# Recognition of a mixed polar and aromatic site on a viral protein

A site that places aromatic rings beside hydroxyl groups and basic side chains poses a problem of matching. A binder must cover the nonpolar surface while offering partners to the polar groups it shields from water. Here the site belongs to a cytidyltransferase-like domain-containing protein from an unclassified Prasinovirus, and the binder is a helical miniprotein of 65 residues. All structures and outcomes are computed rather than measured, with each effect resting on how a structure prediction model rates the interface.

Target sequence: MKSVVFTYGRFNPPHKGHRLMIEQVIETARRTNKTPVVVVSHSYGNAKNPLPVENKVRILRRWFPGVTILTSAKDRSIAKIAQNFNKNSIMVVGANRQNSFKFLNFKKVAVSRTPNAPSATMARAAALAGNTRAFKNMTGYNLTNNLRNKVVKAKSKK

Starting binder: MKVTDLDIGIAFFSIYDNNGSKEAIEKAAKKLREKGVNITASDIKIEDDEEQISAFYNLVKRKQQ

Co-folded model of the target and the binder:
């Protein structure tokens, strides 16, 4: 069993708020001499999840090449993945989400949301509108035609 | 056998990670029934929103009789 510092999310698409969360994972892991881990939801195919897990992972690896990335699967939720972590592992979580993860018996490190923090909903809306400037401001990377097409296609699915 | 907080969390995130689909909800309800919870898929109202875990927890606890 590994001693890790981890976080979990959809990351669809990854944005600057997620980047700040993962920076906290890395810093906490460095400070506590543990392995930094990001667990990415495999959710895909509806309006809230336009990108398949591979695209999300690729962006996160570009930002953080030294971080271990794990993905959920249909029958392997975050709860099952976390059972493989050593009991002294630490979960980094948004302050507003601490109660959502009480069922995971790990120490929690809360990250407070800044006032103008982007959301995945806002990033998807910017992509749908073709607002390349707003999208880049929220995410730190360019809105490509491929990424926008995935958001547009997912919006038409219910 | 009593349902645990871990069982509830597993059930919730199996629905959440699978987009709140009917199939995922029915599977989660079945697994909870195997743990003695008197719950059906129609009892579960998850709209693909993580903040609903507290309501889900309370629902499962009410159905464990």
């Amino acid at each position: 069993m590994k001693s890790v510092v981890f976080t979990y999310g959809r990351f669809n698409p990854p944005h600057k708020g997620h980047r700040l969360m993962i920076e906290q994972v890395i810093e906490t892991a460095r400070r506590t001499n543990k392995t930094p881990v990001v667990v990415v939801s495999h959710s895909y195919g509806n309006a809230k999840n336009p990108l398949p897990v591979e695209n999300k992972v690729r962006i996160l690896r570009r930002w953080f090449p030294g971080v271990t990335i794990l993905t959920s699967a249909k029958d392997r939720s975050i709860a099952k993945i976390a059972q493989n972590f050593n009991k002294n592992s630490i979960m980094v979580v948004g302050a507003n989400r601490q109660n959502s993860f009480k069922f995971l018996n790990f120490k929690k490190v809360a990250v407070s949301r800044t006032p103008n923090a982007p959301s995945a909903t806002m990033a998807r809306a910017a992509a749908l509108a073709g607002n390349t400037r707003a999208f880049k401001n929220m995410t730190g990377y360019n809105l490509t035609n491929n990424l926008r097409n995935k958001v547009v296609k997912a919006k038409s699915k219910k | 056998m009593k349902v645990t907080d871990l069982d509830i969390g597993i059930a919730f995130f199996s629905i959440y990670d699978n987009n709140g689909s009917k199939e995922a909800i029915e599977k989660a309800a079945k697994k909870l029934r195997e743990k003695g919870v008197n719950i059906t898929a129609s009892d579960i109202k998850i709209e693909d929103d993580e903040e609903q875990i507290s309501a889900f927890y309370n629902l499962v606890k009410r159905k464990q009789q």

At the outset, the binder's first helix presents Leu6, Ile10 and Phe13 to largely nonpolar surface, and Tyr16, Asp17 and Asn18 to polar groups. Each design is built from, and compared with, the best one so far, called the reference.

## The first helix and its surroundings

The first design combines phenylalanine 13 to serine, aspartate 17 to leucine and asparagine 18 to tyrosine. It ranks far lower than the starting binder. In the reference, Phe13 nestles among the target's Tyr8, Ile78, Phe101 and Phe103, while Asp17 hydrogen-bonds to target Tyr8 and Ser41, and Asn18 to target His42 and the Lys74 backbone. The variant cannot be placed reliably, so lost packing and lost hydrogen bonds are only plausible causes.

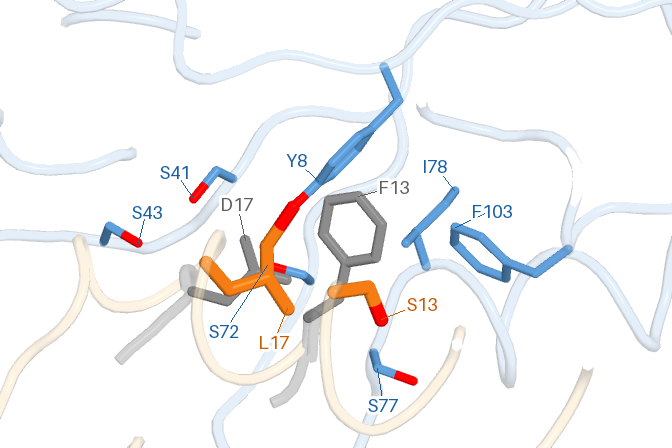
Aspartate 17 to leucine and phenylalanine 13 to serine, with old side chains in gray, new ones in orange, and target residues including Tyr8, Ser41 and Phe103 in blue. Only one of the repeated predictions is pictured each time, with dashes for its possible hydrogen bonds; the text counts only contacts that most of the models share.

Changing phenylalanine 13 to isoleucine, tyrosine 16 to threonine and asparagine 18 to threonine brings a large predicted loss. The binder gives up both the Phe13 ring and the Tyr16 side chain, which lies against target Arg10 and hydrogen-bonds to it. Smaller, β-branched residues may cover less surface and suit the helix less well, but no dependable complex is available to confirm this.

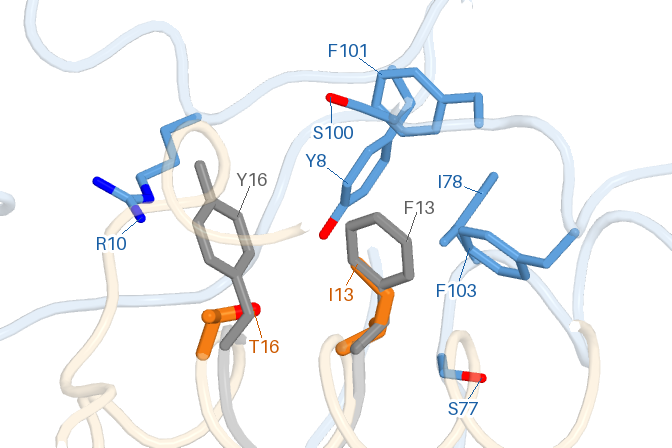
Phenylalanine 13 to isoleucine and tyrosine 16 to threonine, with target Tyr8, Arg10, Ile78 and Phe103.

A design with isoleucine 10 to tryptophan, aspartate 17 to leucine and glutamate 50 to aspartate is a much poorer predicted binder. In the reference, Ile10 rests against target Ala79, and Glu50, in a binder loop, pairs with target Arg97. An indole might crowd Ala79, and leucine cannot reproduce the side-chain hydrogen bonds of Asp17, although the new arrangement is uncertain.

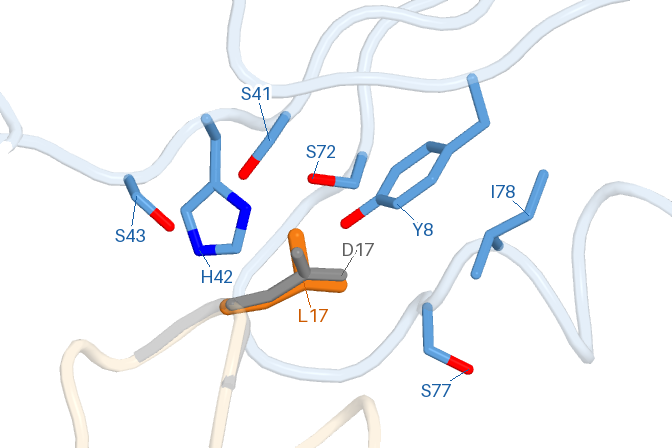
Aspartate 17 to leucine, overlaid on the reference pose beside target Tyr8, Ser41 and His42.

Together, phenylalanine 13 to glutamate, aspartate 17 to glutamate and isoleucine 53 to phenylalanine are predicted to be harmful. Ile53, in the binder's third helix, normally meets target Ser100 and Phe103. A carboxylate in the nonpolar surroundings of binder position 13 would probably be costly to desolvate, but the binding geometry is unresolved and no replacement can be blamed alone.

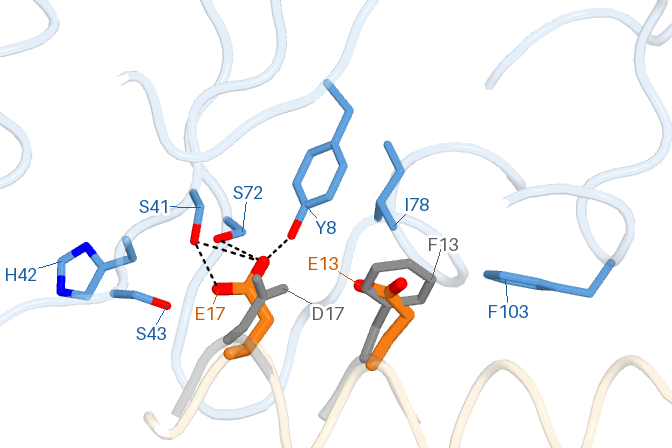
Aspartate 17 to glutamate and phenylalanine 13 to glutamate, near target Tyr8, Ser72, Ile78 and Phe103.

The next design carries phenylalanine 13 to glutamine, lysine 30 to glutamate and isoleucine 53 to leucine, and it ranks far lower. Lys30, in the binder's second helix, has no persistent target contact, whereas Phe13 and Ile53 both touch target Phe103. Weakened packing there is a reasonable inference, though the variant yields no trustworthy placement.

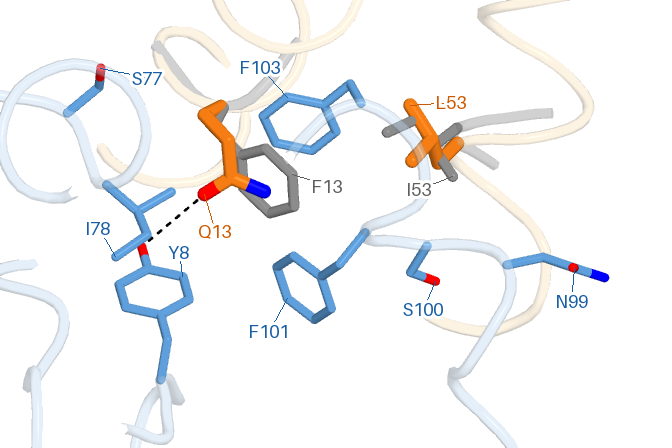
Phenylalanine 13 to glutamine and isoleucine 53 to leucine, with target Ile78, Ser100, Phe101 and Phe103.

## The acidic loop and the neighboring helix face

On its own, glutamate 50 to aspartate is predicted to be neutral. The shorter acid keeps the salt bridge to target Arg97 but no longer reaches target Phe101. This suggests that the earlier loss involving Asp50 owes more to the accompanying replacements at binder positions 10 and 17.

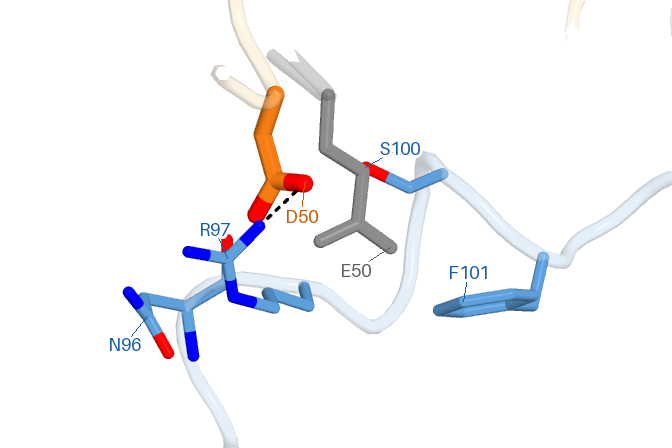
Glutamate 50 to aspartate beside target Arg97, Ser100 and Phe101.

Trimming glutamate 50 to alanine leaves the ranking about the same. The salt bridge to target Arg97 disappears, and the Ala50 backbone hydrogen-bonds to target Ser100. Binder Leu6 and Ile10 also pick up contacts with target Gln83 and Lys80, respectively. Either the ion pair contributes little or these adjustments offset it. Neither replacement at position 50 is kept.

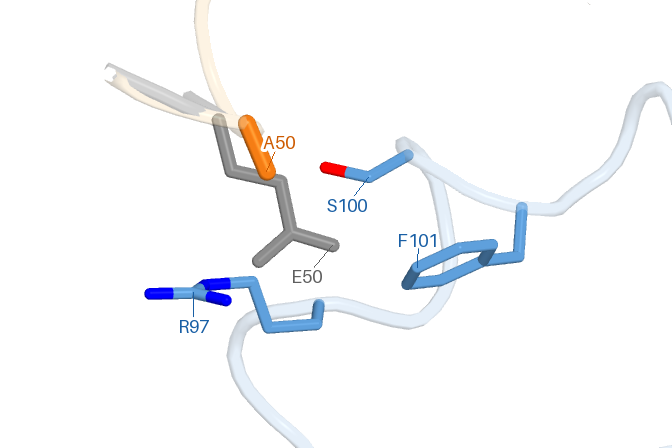
Glutamate 50 to alanine with target Arg97, Ser100 and Phe101.

Combining isoleucine 10 to aspartate, phenylalanine 13 to leucine, aspartate 17 to asparagine and lysine 31 to arginine is predicted to be deleterious. Binder Lys31 has no lasting contact with the target. The other replacements would put a charge beside target Ala79, remove an aromatic ring and neutralize a hydrogen-bonding acid. Any could matter, and the modelled complex is too uncertain to distinguish them.

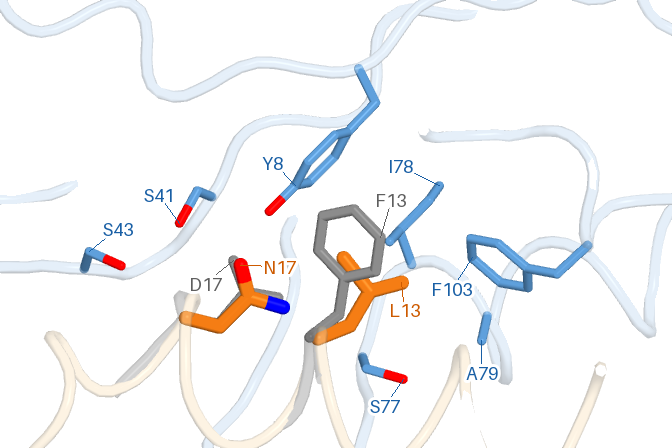
Aspartate 17 to asparagine and phenylalanine 13 to leucine, superposed on the reference pose near target Tyr8, Ser41, Ile78 and Phe103.

## The two ends of the first helix

The single replacement of asparagine 19 to leucine gives a large predicted gain. In the loop just beyond the first helix, Asn19 hydrogen-bonds to the target's Tyr44 backbone and Asn49, and touches its Asn46. Leu19 instead lies against target Ser43, Tyr44 and Asn46. Elsewhere, binder Glu50 gains a hydrogen bond to target Ser100, and Asp17 loses its bond to target Ser41. Close packing may be worth more here than hydrogen bonds that water can also supply. This design becomes the reference.

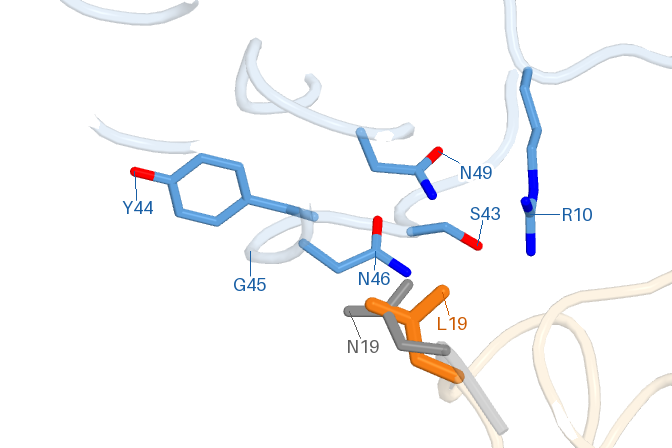
Asparagine 19 to leucine alongside target Ser43, Tyr44, Asn46 and Asn49.

Near the other end of the helix, leucine 6 to methionine is predicted to be harmless, with no real gain. Methionine preserves the contact with target Phe103 and extends to target Leu104. The position appears to accept either hydrophobic chain, and the reference is unchanged.

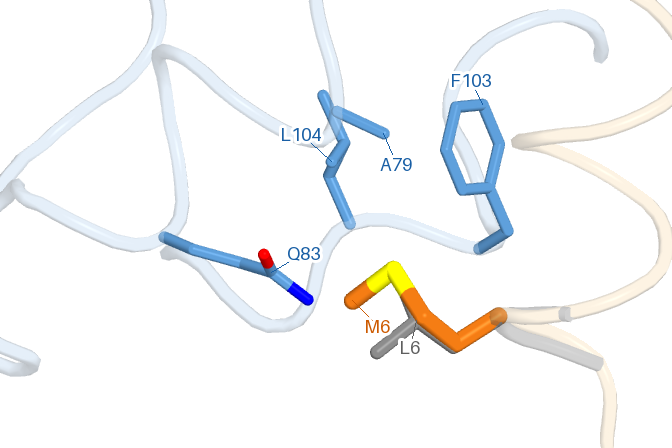
Leucine 6 to methionine near target Gln83, Phe103 and Leu104.

With tyrosine 16 to tryptophan, the design ranks far lower. The indole touches target Tyr8 and Arg10, and the backbone hydrogen bond to Arg10 survives, but the side-chain bond is lost. Binder Asp17 regains its bond to target Ser41, while Glu50 loses its bond to target Ser100. In this setting, extra ring surface apparently fails to compensate for the tyrosine hydroxyl.

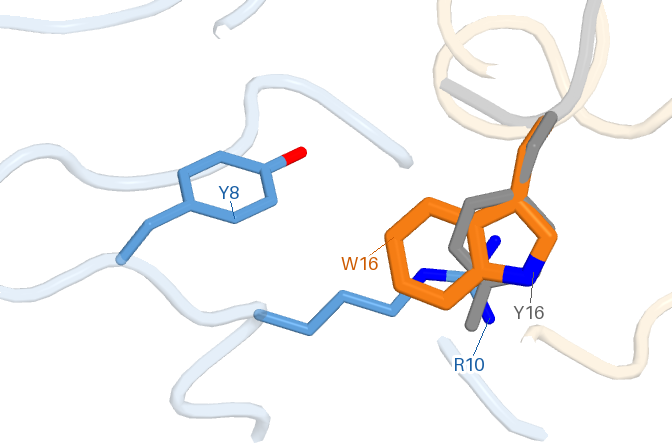
Tyrosine 16 to tryptophan with target Tyr8 and Arg10.

## The serine-lined pocket and its rim

Leucine 6 to methionine, aspartate 17 to glutamate, glutamate 51 to leucine and asparagine 58 to aspartate jointly make a better predicted binder. Like Asp17, Glu17 hydrogen-bonds to target Tyr8, but it also bonds to the target's Ser72 and Ile78 backbone and lies along its Ser77. Binder Met6 adds contacts with target Gln83 and Leu104, Leu51 only grazes target Asn96 and Ser100, and Asp58 has no regular partner. Binder Tyr16 loses its backbone bond to target Arg10.

The longer reach of glutamate is an attractive explanation, but this design does not isolate it. All four replacements pass into the new reference.

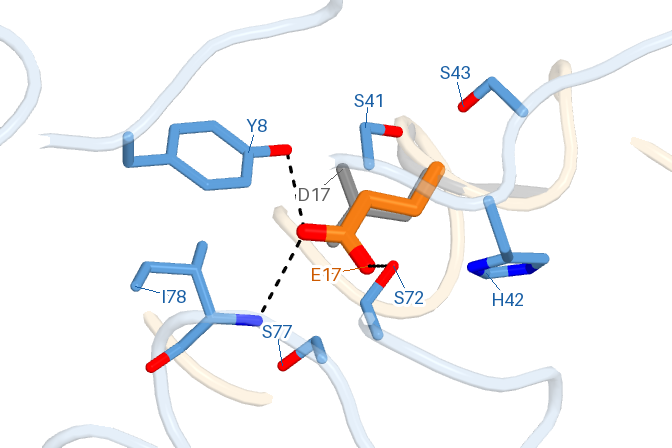
Aspartate 17 to glutamate among target Tyr8, Ser72, Ser77 and Ile78.

A design bearing asparagine 18 to proline, glutamate 23 to arginine, glutamate 50 to glutamine and isoleucine 53 to phenylalanine suffers a large predicted loss. In the reference, Asn18 hydrogen-bonds to target His42 and Lys74, while Glu23 and Glu50 form salt bridges with target Lys74 and Arg97. Proline removes the side-chain amide and may distort the helix, and arginine would face a like charge. These remain conjectures, since the variant has no well-defined position on the target.

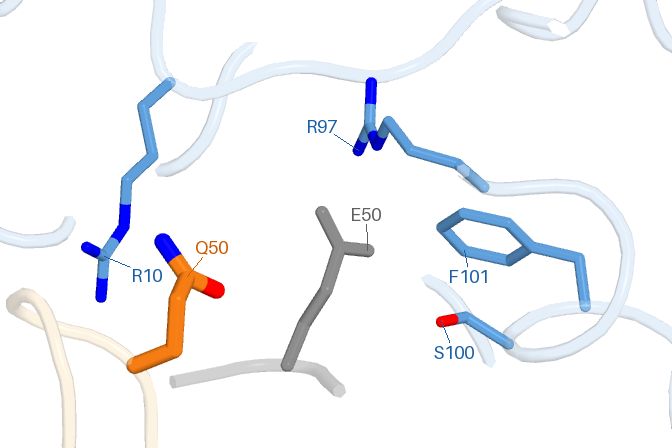
Glutamate 50 to glutamine, laid over the reference pose near target Arg10, Arg97 and Phe101.

Changing only glutamate 17 to isoleucine is predicted to be strongly deleterious. Isoleucine touches target His42 and Ser77 and retains the backbone bond to Ser43, but the hydrogen bonds to target Tyr8, Ser72 and Ile78 vanish. Binder Asn18 also loses its bond to His42, and Met6 its contact with target Gln83. A pocket lined with hydroxyls and backbone amides appears to need a hydrogen-bond acceptor, which is consistent with the losses of both Leu17 designs.

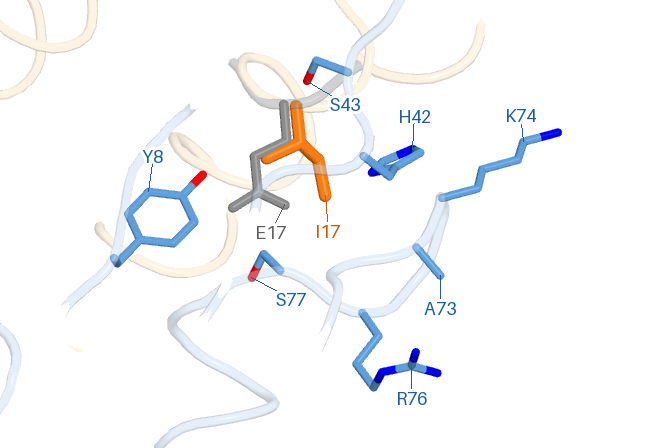
Glutamate 17 to isoleucine beside target Tyr8, His42, Ser43 and Ser77.

## The third helix and the basic patch

Taken alone, isoleucine 53 to phenylalanine ranks about level with the reference and is not retained. Both side chains rest against target Ser100 and Phe103. The preceding binder loop changes partners: Asp48 loses its bonds to target Arg10, Asn46 and Lys48, while Glu50 pairs with Arg10 and Lys48, and binder Asp49 with target Lys158. Phe53 is therefore an unlikely sole cause of the earlier losses that include it.

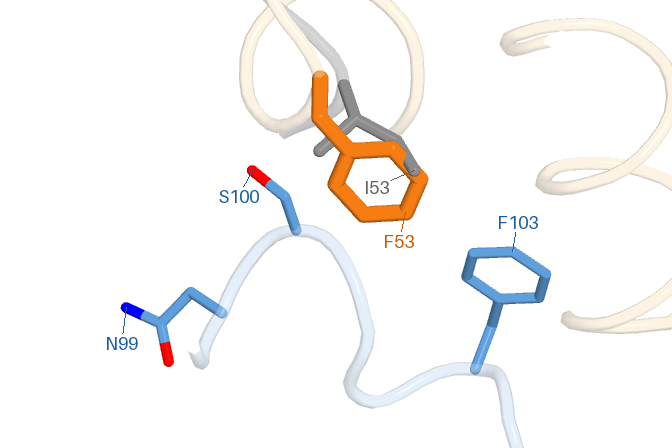
Isoleucine 53 to phenylalanine with target Asn99, Ser100 and Phe103.

The combination of tyrosine 16 to tryptophan, glutamate 47 to aspartate and aspartate 48 to proline is predicted to be beneficial, and all three are kept. Trp16 lies against target Tyr8 and Arg10, bonding to Arg10 through its backbone where tyrosine uses its side chain. Binder Asp48 has a salt bridge to Arg10 and hydrogen bonds to target Asn46, Lys48 and Asn49, which Pro48 trades for a backbone bond to Arg10. Binder position 47 has no stable contact before or after.

Nearby, binder Asp49 meets target Lys48, Leu51 settles against target Arg97 and Ser100, and Glu50 loses its salt bridge to Arg97. Since Trp16 alone is strongly harmful in an earlier reference, its effect seems to depend on context. The altered loop may accommodate Arg10 differently, but replacements adopted in between, including Glu17, could also contribute.

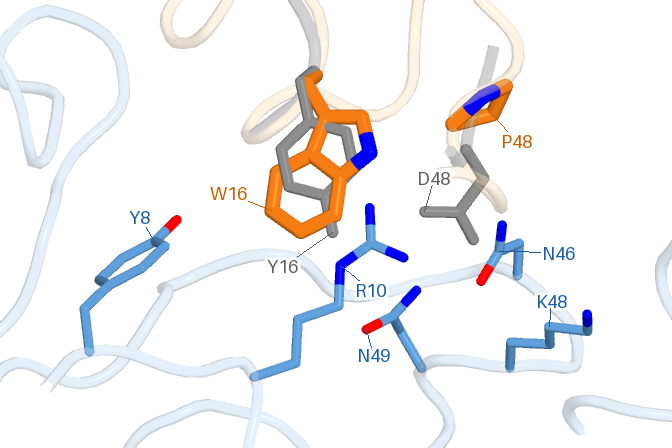
Tyrosine 16 to tryptophan and aspartate 48 to proline, with target Tyr8, Arg10, Asn46 and Lys48.

## The assembled interface

This last design is the best overall, ranking far higher than the start, with a confidently predicted interface. Its new residues are Met6, Trp16, Glu17, Leu19, Asp47, Pro48, Leu51 and Asp58.

Final binder: MKVTDMDIGIAFFSIWENLGSKEAIEKAAKKLREKGVNITASDIKIDPDELQISAFYDLVKRKQQ

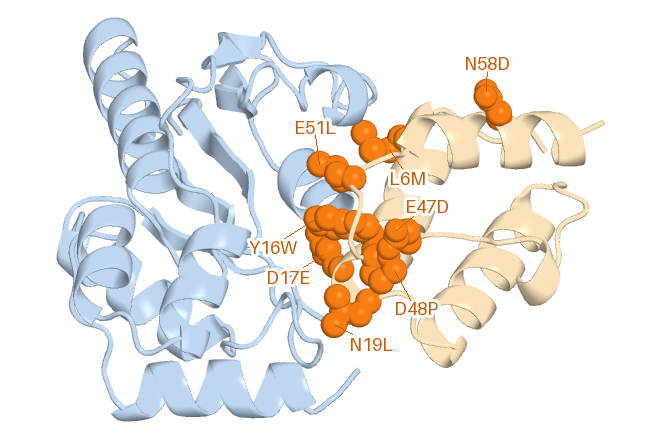
The whole final complex, with the target in pale blue, the binder in pale orange and side chains that differ from the start as orange spheres.

The predictions favor a binder helix that passes from hydrophobic to polar contacts. Leucine or methionine at position 6, isoleucine at 10 and phenylalanine at 13 cover the target surface around Ile78, Ala79, Phe101 and Phe103. Every design lacking Phe13 ranks lower, although none changes it alone. Binder position 17 is best served by a carboxylate, with glutamate reaching target Tyr8, Ser72 and the Ile78 backbone. Leucine at 19, against the target loop around Tyr44, gives the clearest single predicted gain.

Around this core, the favored designs keep an aromatic residue at position 16 against target Arg10, Asn18 beside target His42, and Glu23 and Lys27 paired with target Lys74 and Asp75. Binder position 50 tolerates shorter side chains, and 53 accepts isoleucine or phenylalanine. The predictions argue against a nonpolar residue at 17, against removing the ring at 13, and against adopting tryptophan at 16 without the surrounding replacements that accompany it here.